# A nanobody against an Acidianus winged helix-turn-helix protein

The site on this Acidianus winged helix-turn-helix domain-containing protein posed a problem of mixed chemistry. Acidic and basic side chains lay beside aromatic and aliphatic ones, so a binder had to cover nonpolar surface while finding partners for nearby charges. The structures and outcomes reported here all came from computation, not from an assay.

Target sequence: MDILATVTEATKPKKGNSPKYDYAHVLMALDIISKDQPIGRPTLTKKLELGEATVRTMIKRLKELGLIKVDKIGGMEISDKGKTILEEWNKNVNIKQERIESINWDSVRIVLKNKANLLDKYKITELRDIIIREGAKATLIVVKGKKGVEIPPRTDEFALPGLLEEIKEKLLDCSSGDLILYIMPDNIYLAYRIGIFLLSD

Starting nanobody: QVQLQESGGGLVQPGGSLRLSCAASGSGATAAQAGWYRQAPGKQREPVAISDPYVQAMYAEPVKGRFTISRDNAQNKVYLQMNSLKPEDTAVYYCWLHQHDSDLDSWGQGTQVTVSS

Here is the predicted structure of the unmutated complex.
């Protein structure tokens, strides 16, 4: 199932102006609903940090597309169609807040499973520039290779002050071929937007 | 190619300060990693401070809190402010740049820092 096409369809109005949310907010909403269901609109609104009117419009659209179900009292649950999208997402991407102690980062880790080959398409500076342009203040790009952790452009330059050893420990749950991005500050919405963009490329 | 010229070394008493300067010329210097390495007599060259434009400044543990690397991209200069100097900081200090996409290193000739009573 095409994740980007599905979540983008939810941002297209049937009538009126384009909504104040984007495809990354849609995927976040589906993920939050799936994890916290049944969930009400006020709680979802708070977690997405969007306006109430914006979230009402999104919920209406998600229901119309069959991505969520809403019960009689307004509780939201993920539908089978919504589950299918999230299963495909979770096969390919893992996002979590994860602090890097050695450099004092409050950050988000994005694991793009089996996507190290993106560095055949992008120079490291191009990928870094994409991440900064999307809104990150700083980023650390890591590859899990056959010989272990690599930090382009040259791994040894990141050994200070114990950063490389910390990253090796943090990536024990990653597999050879994975591309790992840390972004600072810890902006979950931005992590979803970057993840969707790079997965769909 | 990036060409590097260091200045600011010298003799200083323990507890003193020095500011090293590195003038960089040539294409690619702004996007490069920049750093300072040092080599004490009889020892291997070791990194002291590295500034990556996408990450942040990173410091070797013995100098953390005492040394500060900074960059002036408009002037193509890299600095190392060294405070609270100790005799063990005595070394030749080298300016270094690594151009990300070309994987090319540039090194200065080095400047001597001597911390002695």
């Amino acid at each position: 199932m095409d994740i980007l096409a599905t979540v983008t369809e939810a941002t297209k109005p049937k009538k009126g102006n384009s909504p104040k949310y984007d495809y990354a907010h849609v995927l976040m909403a589906l993920d939050i609903i799936s994890k916290d269901q049944p969930i009400g609109r006020p709680t979802l609104t708070k977690k997405l940090e969007l306006g109430e009117a914006t979230v009402r419009t999104m919920i209406k659209r998600l229901k119309e597309l069959g991505l969520i179900k809403v019960d009689k009292i307004g509780g939201m649950e993920i539908s089978d169609k919504g589950k299918t999208i999230l299963e495909e997402w979770n096969k390919n991407v893992n996002i979590k807040q994860e602090r890097i102690e050695s450099i004092n980062w409050d950050s988000v880790r994005i694991v793009l499973k089996n996507k190290a080959n993106l560095l055949d398409k992008y120079k490291i500076t191009e990928l870094r520039d994409i991440i900064i342009r999307e809104g990150a203040k700083a980023t650390l790009i890591v590859v899990k290779g056959k010989k272990g952790v690599e930090i382009p452009p040259r791994t040894d330059e990141f050994a200070l002050p114990g950063l490389l050893e910390e990253i090796k420990e943090k990536l024990l749950d990653c597999s050879s071929g994975d591309l790992i991005l840390y972004i600072m500050p810890d902006n979950i919405y931005l992590a979803y937007r970057i993840g969707i963009f790079l997965l769909s490329d | 190619q990036v060409q590097l010229q260091e200045s600011g070394g010298g003799l200083v008493q323990p507890g003193g300060s020095l500011r090293l300067s590195c003038a960089a010329s040539g294409s690619g210097a702004t996007a490069a990693q920049a750093g300072w390495y040092r080599q004490a007599p009889g020892k291997q060259r070791e990194p002291v401070a590295i500034s990556d434009p996408y990450v942040q400044a990173m410091y070797a543990e013995p100098v953390k809190g005492r040394f500060t690397i900074s960059r002036d991209n408009a002037q193509n200069k890299v600095y190392l402010q060294m405070n609270s100097l100790k005799p063990e900081d005595t070394a030749v200090y080298y300016c270094w740049l690594h151009q990300h996409d070309s994987d090319l290193d540039s090194w200065g000739q080095g400047t001597q820092v001597t911390v002695s009573s």

Residues were numbered sequentially along each chain, not by an antibody scheme. Every mutation was made in the binder, on the best design so far, termed the incumbent.

## CDR2 and its neighbors

In trial 1, p.Asp52Glu + p.Met58Pro was predicted to bind far worse than the incumbent, the starting design. Asp52 had formed a salt bridge with target Arg128 and lain against target Phe158, while Met58 had covered target Phe158, Leu160 and Pro161. The variant could not be placed reliably. Glutamate kept the charge but lengthened its reach, and proline constrained the backbone; either could have spoiled the fit.

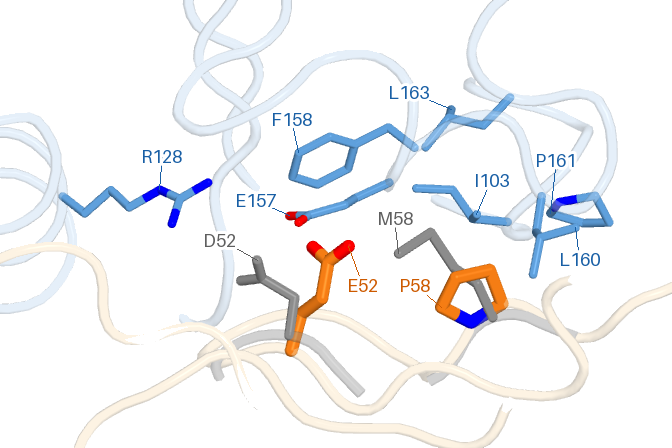
p.Asp52Glu + p.Met58Pro overlaid on the incumbent's pose near Arg128, Phe158 and Leu160, with old side chains gray, new ones orange and target residues blue. These views use one predicted model apiece and draw its polar contacts as dashes; only those that persist from model to model count as bonds in the text.

In trial 2, p.Asp52Phe + p.Gln56Met produced much weaker predicted binding, with no dependable pose. Gln56 had hydrogen-bonded to target Trp105 and the backbone of target Ile103. Methionine was poorly equipped to do the same, and phenylalanine offered no charge to target Arg128.

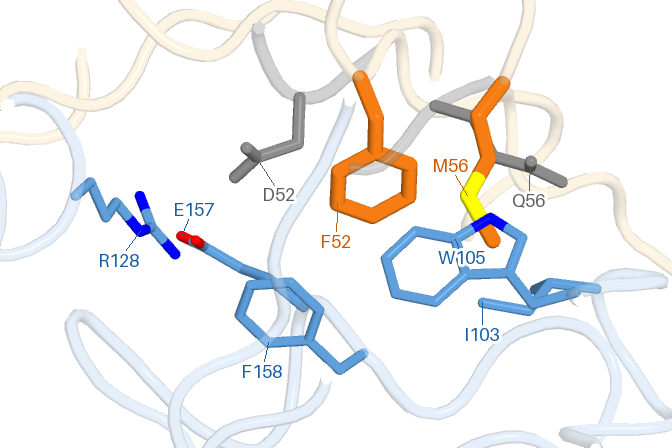
p.Asp52Phe + p.Gln56Met overlaid on the incumbent's pose near target Ile103, Trp105 and Arg128.

With p.Tyr54Asp + p.Val55Asp, in trial 3, the modelled binder gripped the target far worse. Tyr54 had rested on target Arg128, Asp129 and Ile132, hydrogen-bonding to Asp129 and, backbone to backbone, to target Thr139. Val55 had leaned on target Trp105. No clear pose emerged, plausibly because acids suited neither the nonpolar surfaces nor the neighborhood of Asp129.

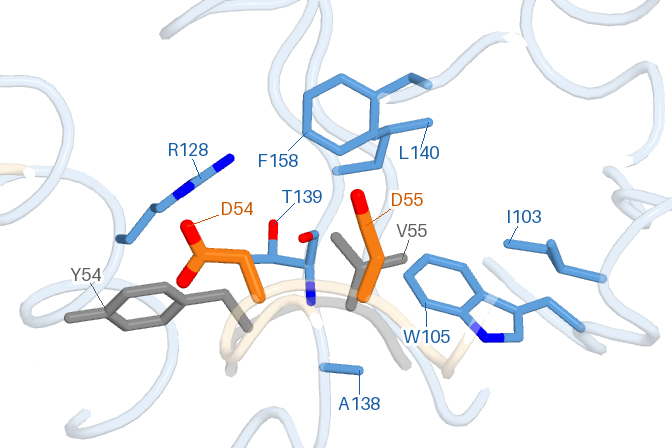
p.Tyr54Asp + p.Val55Asp overlaid on the incumbent's pose near target Trp105, Arg128 and Thr139.

The p.Asp52Ser + p.Tyr59Glu change in trial 4 seemed to hurt predicted binding severely and left the pose unresolved. Serine could not replace the salt bridge to target Arg128. Tyr59 had only grazed target Leu160 and Pro161, but glutamate would have brought charge to that nonpolar edge.

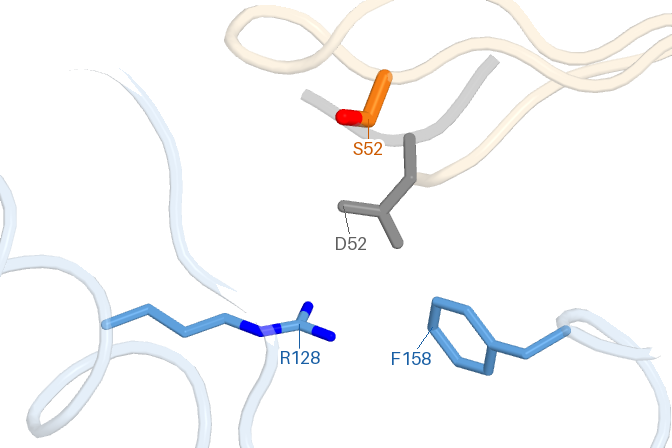
p.Asp52Ser overlaid on the incumbent's pose beside target Arg128 and Phe158.

With p.Val55Asp + p.Asp103Gly, in trial 5, the binder ranked far below the incumbent in the prediction. Its placement was uncertain, but the mutations would have put an acid against target Trp105 and removed the salt bridge from binder Asp103, in CDR3, to target Arg154.

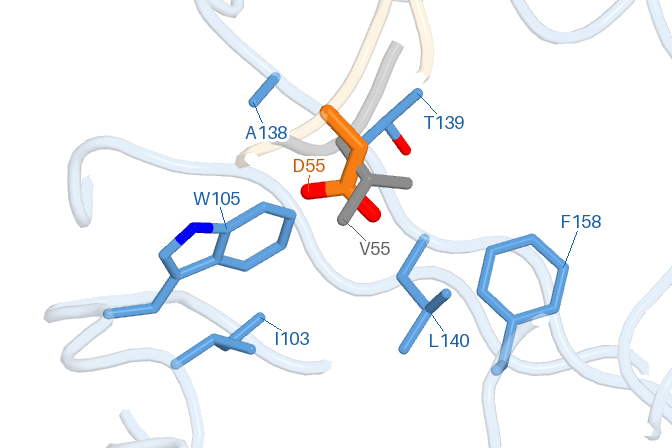
p.Val55Asp overlaid on the incumbent's pose near target Ile103, Trp105 and Phe158.

According to the prediction for trial 6, p.Tyr54Ile + p.Asp101Thr bound far worse and lacked a credible pose. Isoleucine had neither tyrosine's flat ring nor its hydroxyl. Asp101, in CDR3, had contacted target Lys123 and hydrogen-bonded to target Thr125, a role that neutral threonine may have filled poorly.

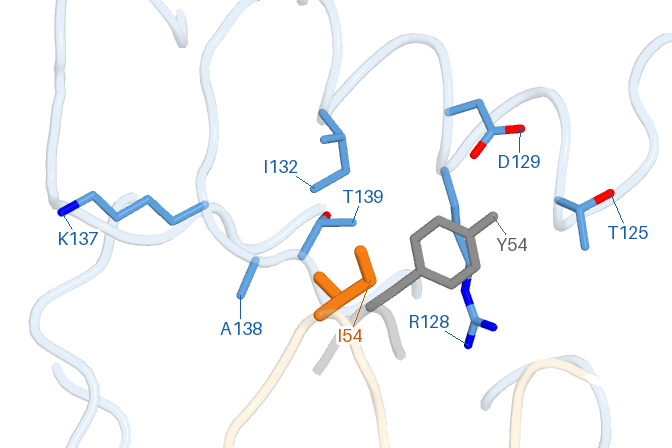
p.Tyr54Ile overlaid on the incumbent's pose near target Arg128, Asp129 and Ile132.

## The surface around target Glu157 and Leu160

In trial 7, p.Gln33Val + p.Tyr59Phe gave tighter predicted binding, and the variant became the incumbent. Gln33, in CDR1, had packed against target Glu157 and hydrogen-bonded to it, whereas valine only brushed it. Phe59 skimmed target Leu160 and Pro161 as tyrosine had, and binder Asp52 lost contact with target Phe158. These contacts did not explain the gain, although they showed that the Gln33 hydrogen bond was dispensable in the model.

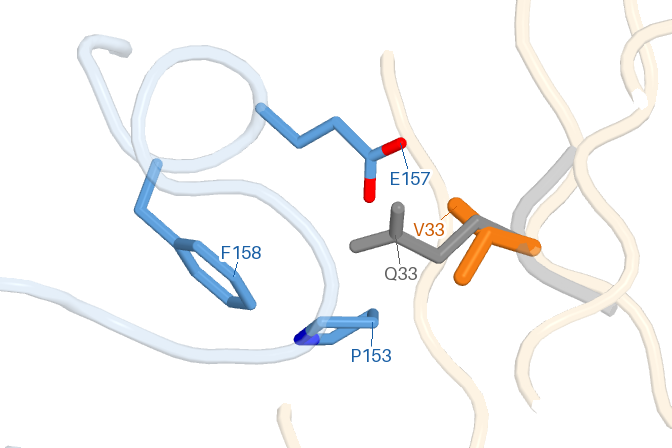
p.Gln33Val beside target Pro153, Glu157 and Phe158.

With p.Met58Leu + p.Phe59Ile, in trial 8, the predicted grip was much poorer. Leu58 kept methionine's contacts with target Ile103, Phe158 and Leu160, but both mutated positions lost target Pro161. The pose shifted, separating binder Ile50 from target Leu160 and binder Gln56 from target Ile103, backbone hydrogen bond included. Both replacements were hydrophobic, which suggested that shape mattered on this patch.

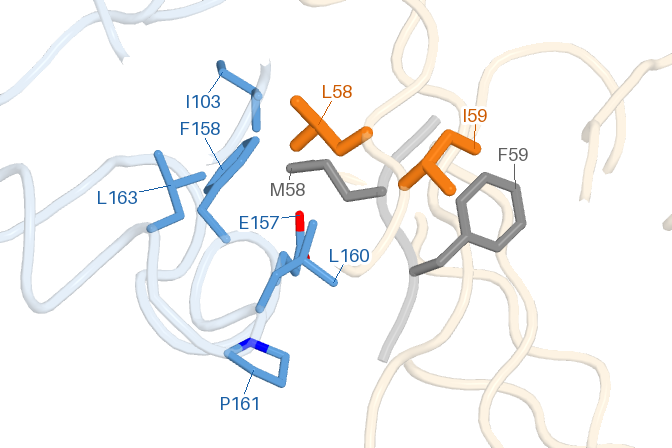
p.Met58Leu + p.Phe59Ile near target Ile103, Phe158, Leu160 and Pro161.

## The target's Arg128 and Arg154

In trial 9, p.Tyr54Thr + p.Asp105Arg appeared very damaging to predicted binding, and no pose could be trusted. Threonine was probably too short to span target Arg128, Asp129 and Ile132. Binder Asp105 had formed a salt bridge with target Arg154, so arginine would have replaced attraction with repulsion.

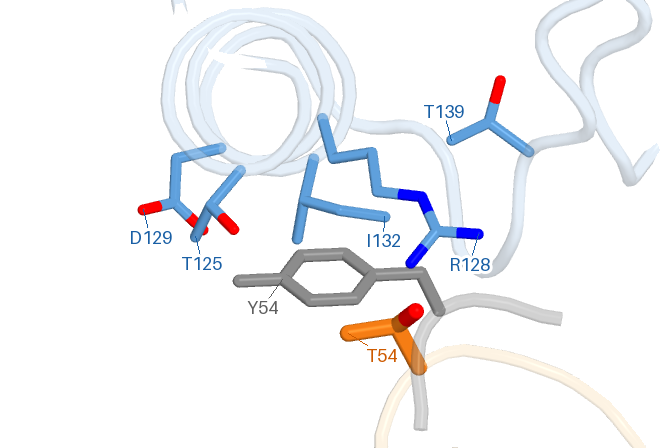
p.Tyr54Thr overlaid on the incumbent's pose near target Arg128, Asp129 and Ile132.

In trial 10, p.Asp52Tyr + p.Val55Ile put the binder far below the incumbent in predicted binding. Tyr52 gave up the salt bridge to target Arg128, instead packing against target Glu157 and Phe158 and hydrogen-bonding to the Glu157 backbone. Ile55 kept target Trp105 and added target Ile103. Meanwhile, binder Tyr54, Met58 and His98 lost packing against target Asp129, Phe158 and Glu157, respectively. The added bulk may have displaced these neighbors.

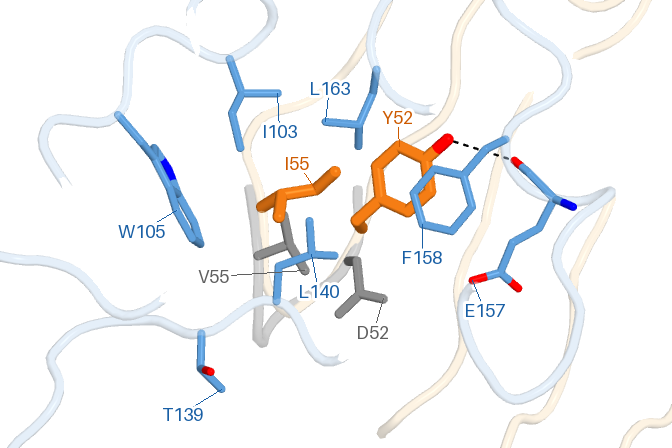
p.Asp52Tyr + p.Val55Ile near target Ile103, Trp105, Glu157 and Phe158.

In trial 11, the p.Phe59Tyr + p.His100Glu variant was predicted to bind better than the incumbent and replaced it, carrying Val33 forward. In CDR3, His100 had by then packed only against target Pro153. Glu100 kept that contact, added target Thr125 and Arg128, and formed a salt bridge with Arg128, which binder Asp52 also engaged. The restored Tyr59 remained marginal to target Leu160 and Pro161. The new charge pair was therefore a plausible source of the gain, although it was not tested alone.

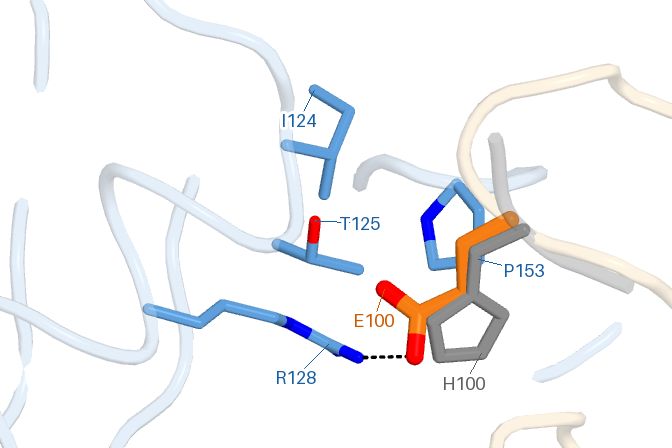
p.His100Glu beside target Thr125, Arg128 and Pro153.

## The target's Thr125 helix and Trp105 loop

In trial 12, p.Val55Ile + p.Asp101Leu yielded markedly weaker computed binding. Asp101 had hydrogen-bonded to target Thr125 and to the backbone of target Ile124 and Thr125, as acids often do at the start of a helix. Leucine could not do so and kept only a glancing contact with target Lys123. Ile55 added target Phe158 to its Trp105 contact, and binder Glu100 gained a hydrogen bond to Thr125. However, binder Met58 left target Leu160, and binder His98 lost its hydrogen bonds to target Arg154 and Glu157.

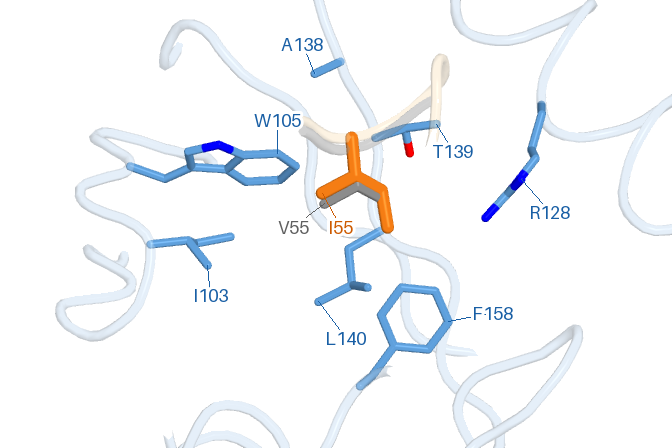
p.Val55Ile near target Ile103, Trp105 and Phe158.

With p.Glu100Tyr + p.Asp101Ser, in trial 13, the binder was expected to hold the target far less well and had no reliable pose. Both acids at the tip of CDR3 were gone, presumably costing Glu100's salt bridge to target Arg128 and weakening the bonds to the start of the helix.

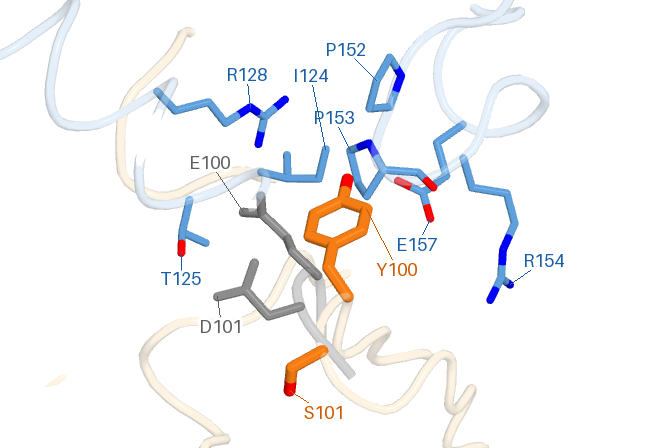
p.Glu100Tyr + p.Asp101Ser overlaid on the incumbent's pose near target Ile124, Thr125 and Arg128.

The p.Val55Asp + p.Tyr59Asp change in trial 14 seemed to harm modelled binding greatly. The pose was undetermined, but the new acids would have faced target Trp105 and the Leu160–Pro161 edge, nonpolar surfaces with little to repay the cost of shedding water.

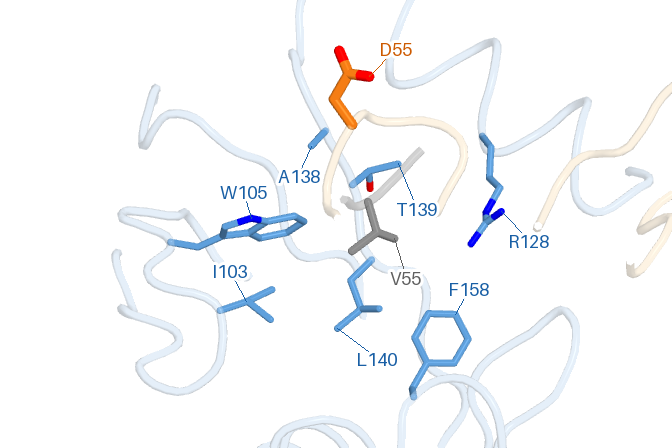
p.Val55Asp overlaid on the incumbent's pose near target Trp105, Leu140 and Phe158.

## Contacts across the binder's loops

With p.Tyr59Met + p.Asp105Asn, in trial 15, the binder fell far below the incumbent in predicted affinity and could not be positioned with confidence. Asparagine kept aspartate's size but lacked the charge to pair with target Arg154. Methionine removed the ring at position 59, whose light contacts with the target left its role unclear.

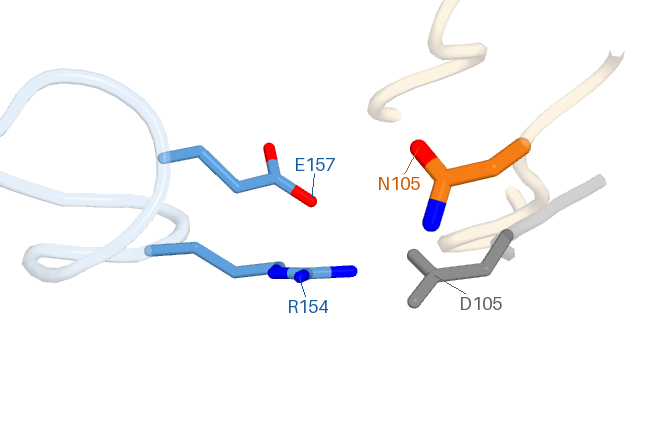
p.Asp105Asn beside target Arg154 and Glu157.

According to the prediction for trial 16, p.Ala29Ser + p.Gln56Ile bound much worse, with no settled pose. Ala29, in CDR1, had made no persistent target contact. The likelier cause, though not isolated, was that isoleucine could not reproduce Gln56's hydrogen bonds to target Ile103 and Trp105.

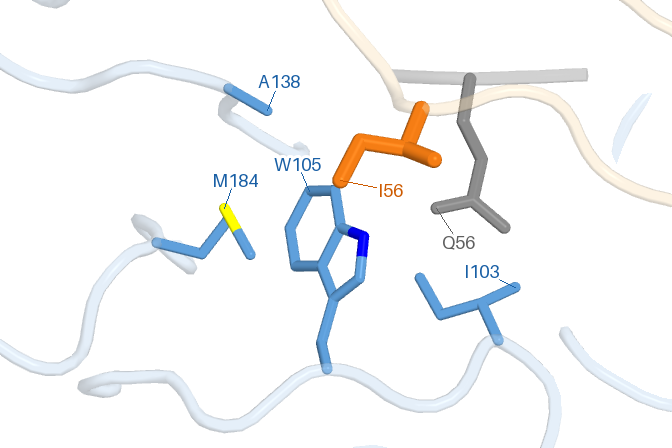
p.Gln56Ile near target Ile103 and Trp105.

In trial 17, p.Asp52Glu + p.Tyr54Leu led to far weaker predicted binding and an uncertain pose. Asp52 had paired with target Arg128 while lying close to the like charge of target Glu157, which perhaps left little room for a longer acid. Leucine lacked the ring and hydroxyl that Tyr54 had presented to the target's Arg128 helix.

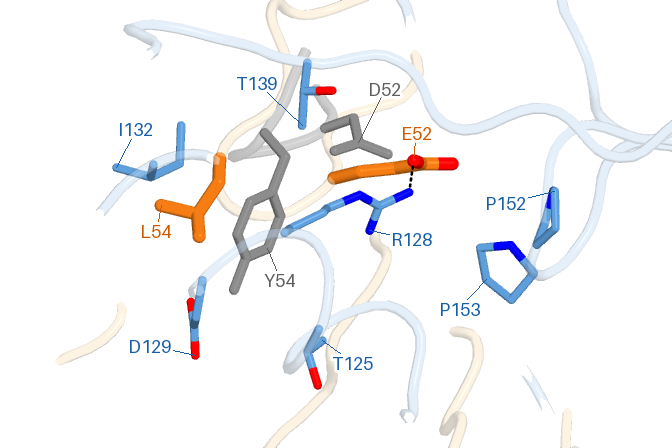
p.Asp52Glu + p.Tyr54Leu overlaid on the incumbent's pose near target Arg128, Asp129 and Ile132.

With p.His98Arg + p.Leu104Glu, in trial 18, the computed grip was far worse and the pose was ill defined. His98 had nestled against target Pro153, Arg154 and Glu157, hydrogen-bonding to the latter two. A longer, positive arginine may have fitted poorly beside Arg154. Leu104 had made no lasting target contact, so any effect of glutamate there went unexplained.

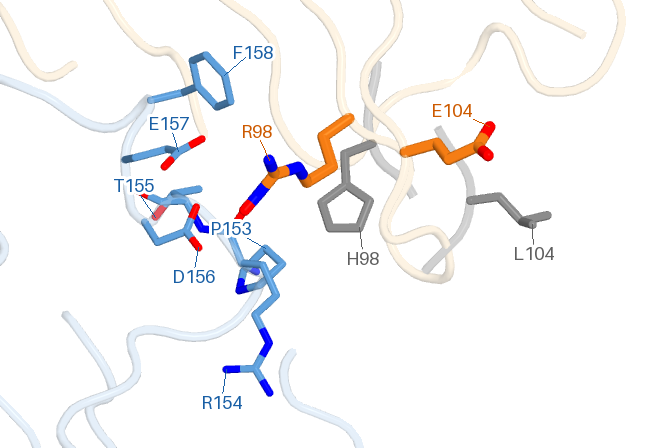
p.His98Arg + p.Leu104Glu overlaid on the incumbent's pose near target Pro153, Arg154 and Glu157.

## The whole interface

The best design was that of trial 11, which differed from the start by p.Gln33Val + p.His100Glu. It was predicted to bind better than the starting nanobody, with a confidently modelled interface.

Final sequence: QVQLQESGGGLVQPGGSLRLSCAASGSGATAAVAGWYRQAPGKQREPVAISDPYVQAMYAEPVKGRFTISRDNAQNKVYLQMNSLKPEDTAVYYCWLHQEDSDLDSWGQGTQVTVSS

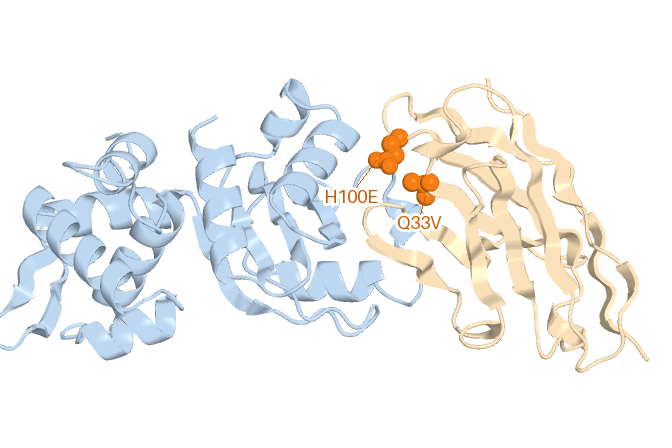
The final complex, with the target pale blue, the binder pale orange and side chains that differ from the start as orange spheres.

Because mutations came in pairs, preferences at single positions remained inferences. The predictions favored acids facing the target's arginines: binder Asp52 and Glu100 at Arg128, and binder Asp103 and Asp105 at Arg154. They also favored binder Asp101 at the start of the target's Thr125 helix, and a compact hydrogen-bonding His98 between target Arg154 and Glu157.

In CDR2, they favored Tyr54 across target Arg128, Asp129 and Ile132, a small nonpolar Val55 on target Trp105, the Gln56 amide at target Ile103 and Trp105, and a flexible Met58 over target Phe158 and Leu160. Binder Pro47, Ile50 and Trp96 completed the packing around target Glu157 and Leu160 but were never varied. Either tyrosine or phenylalanine was accommodated at binder position 59, as was valine at 33.

The predictions argued against removing or reversing the binder's interface acids, placing charge against the nonpolar patches, and giving up the rings at 54 and 59. Even conservative changes, such as glutamate at 52, isoleucine at 55 or leucine at 58, appeared only in variants predicted to bind far worse.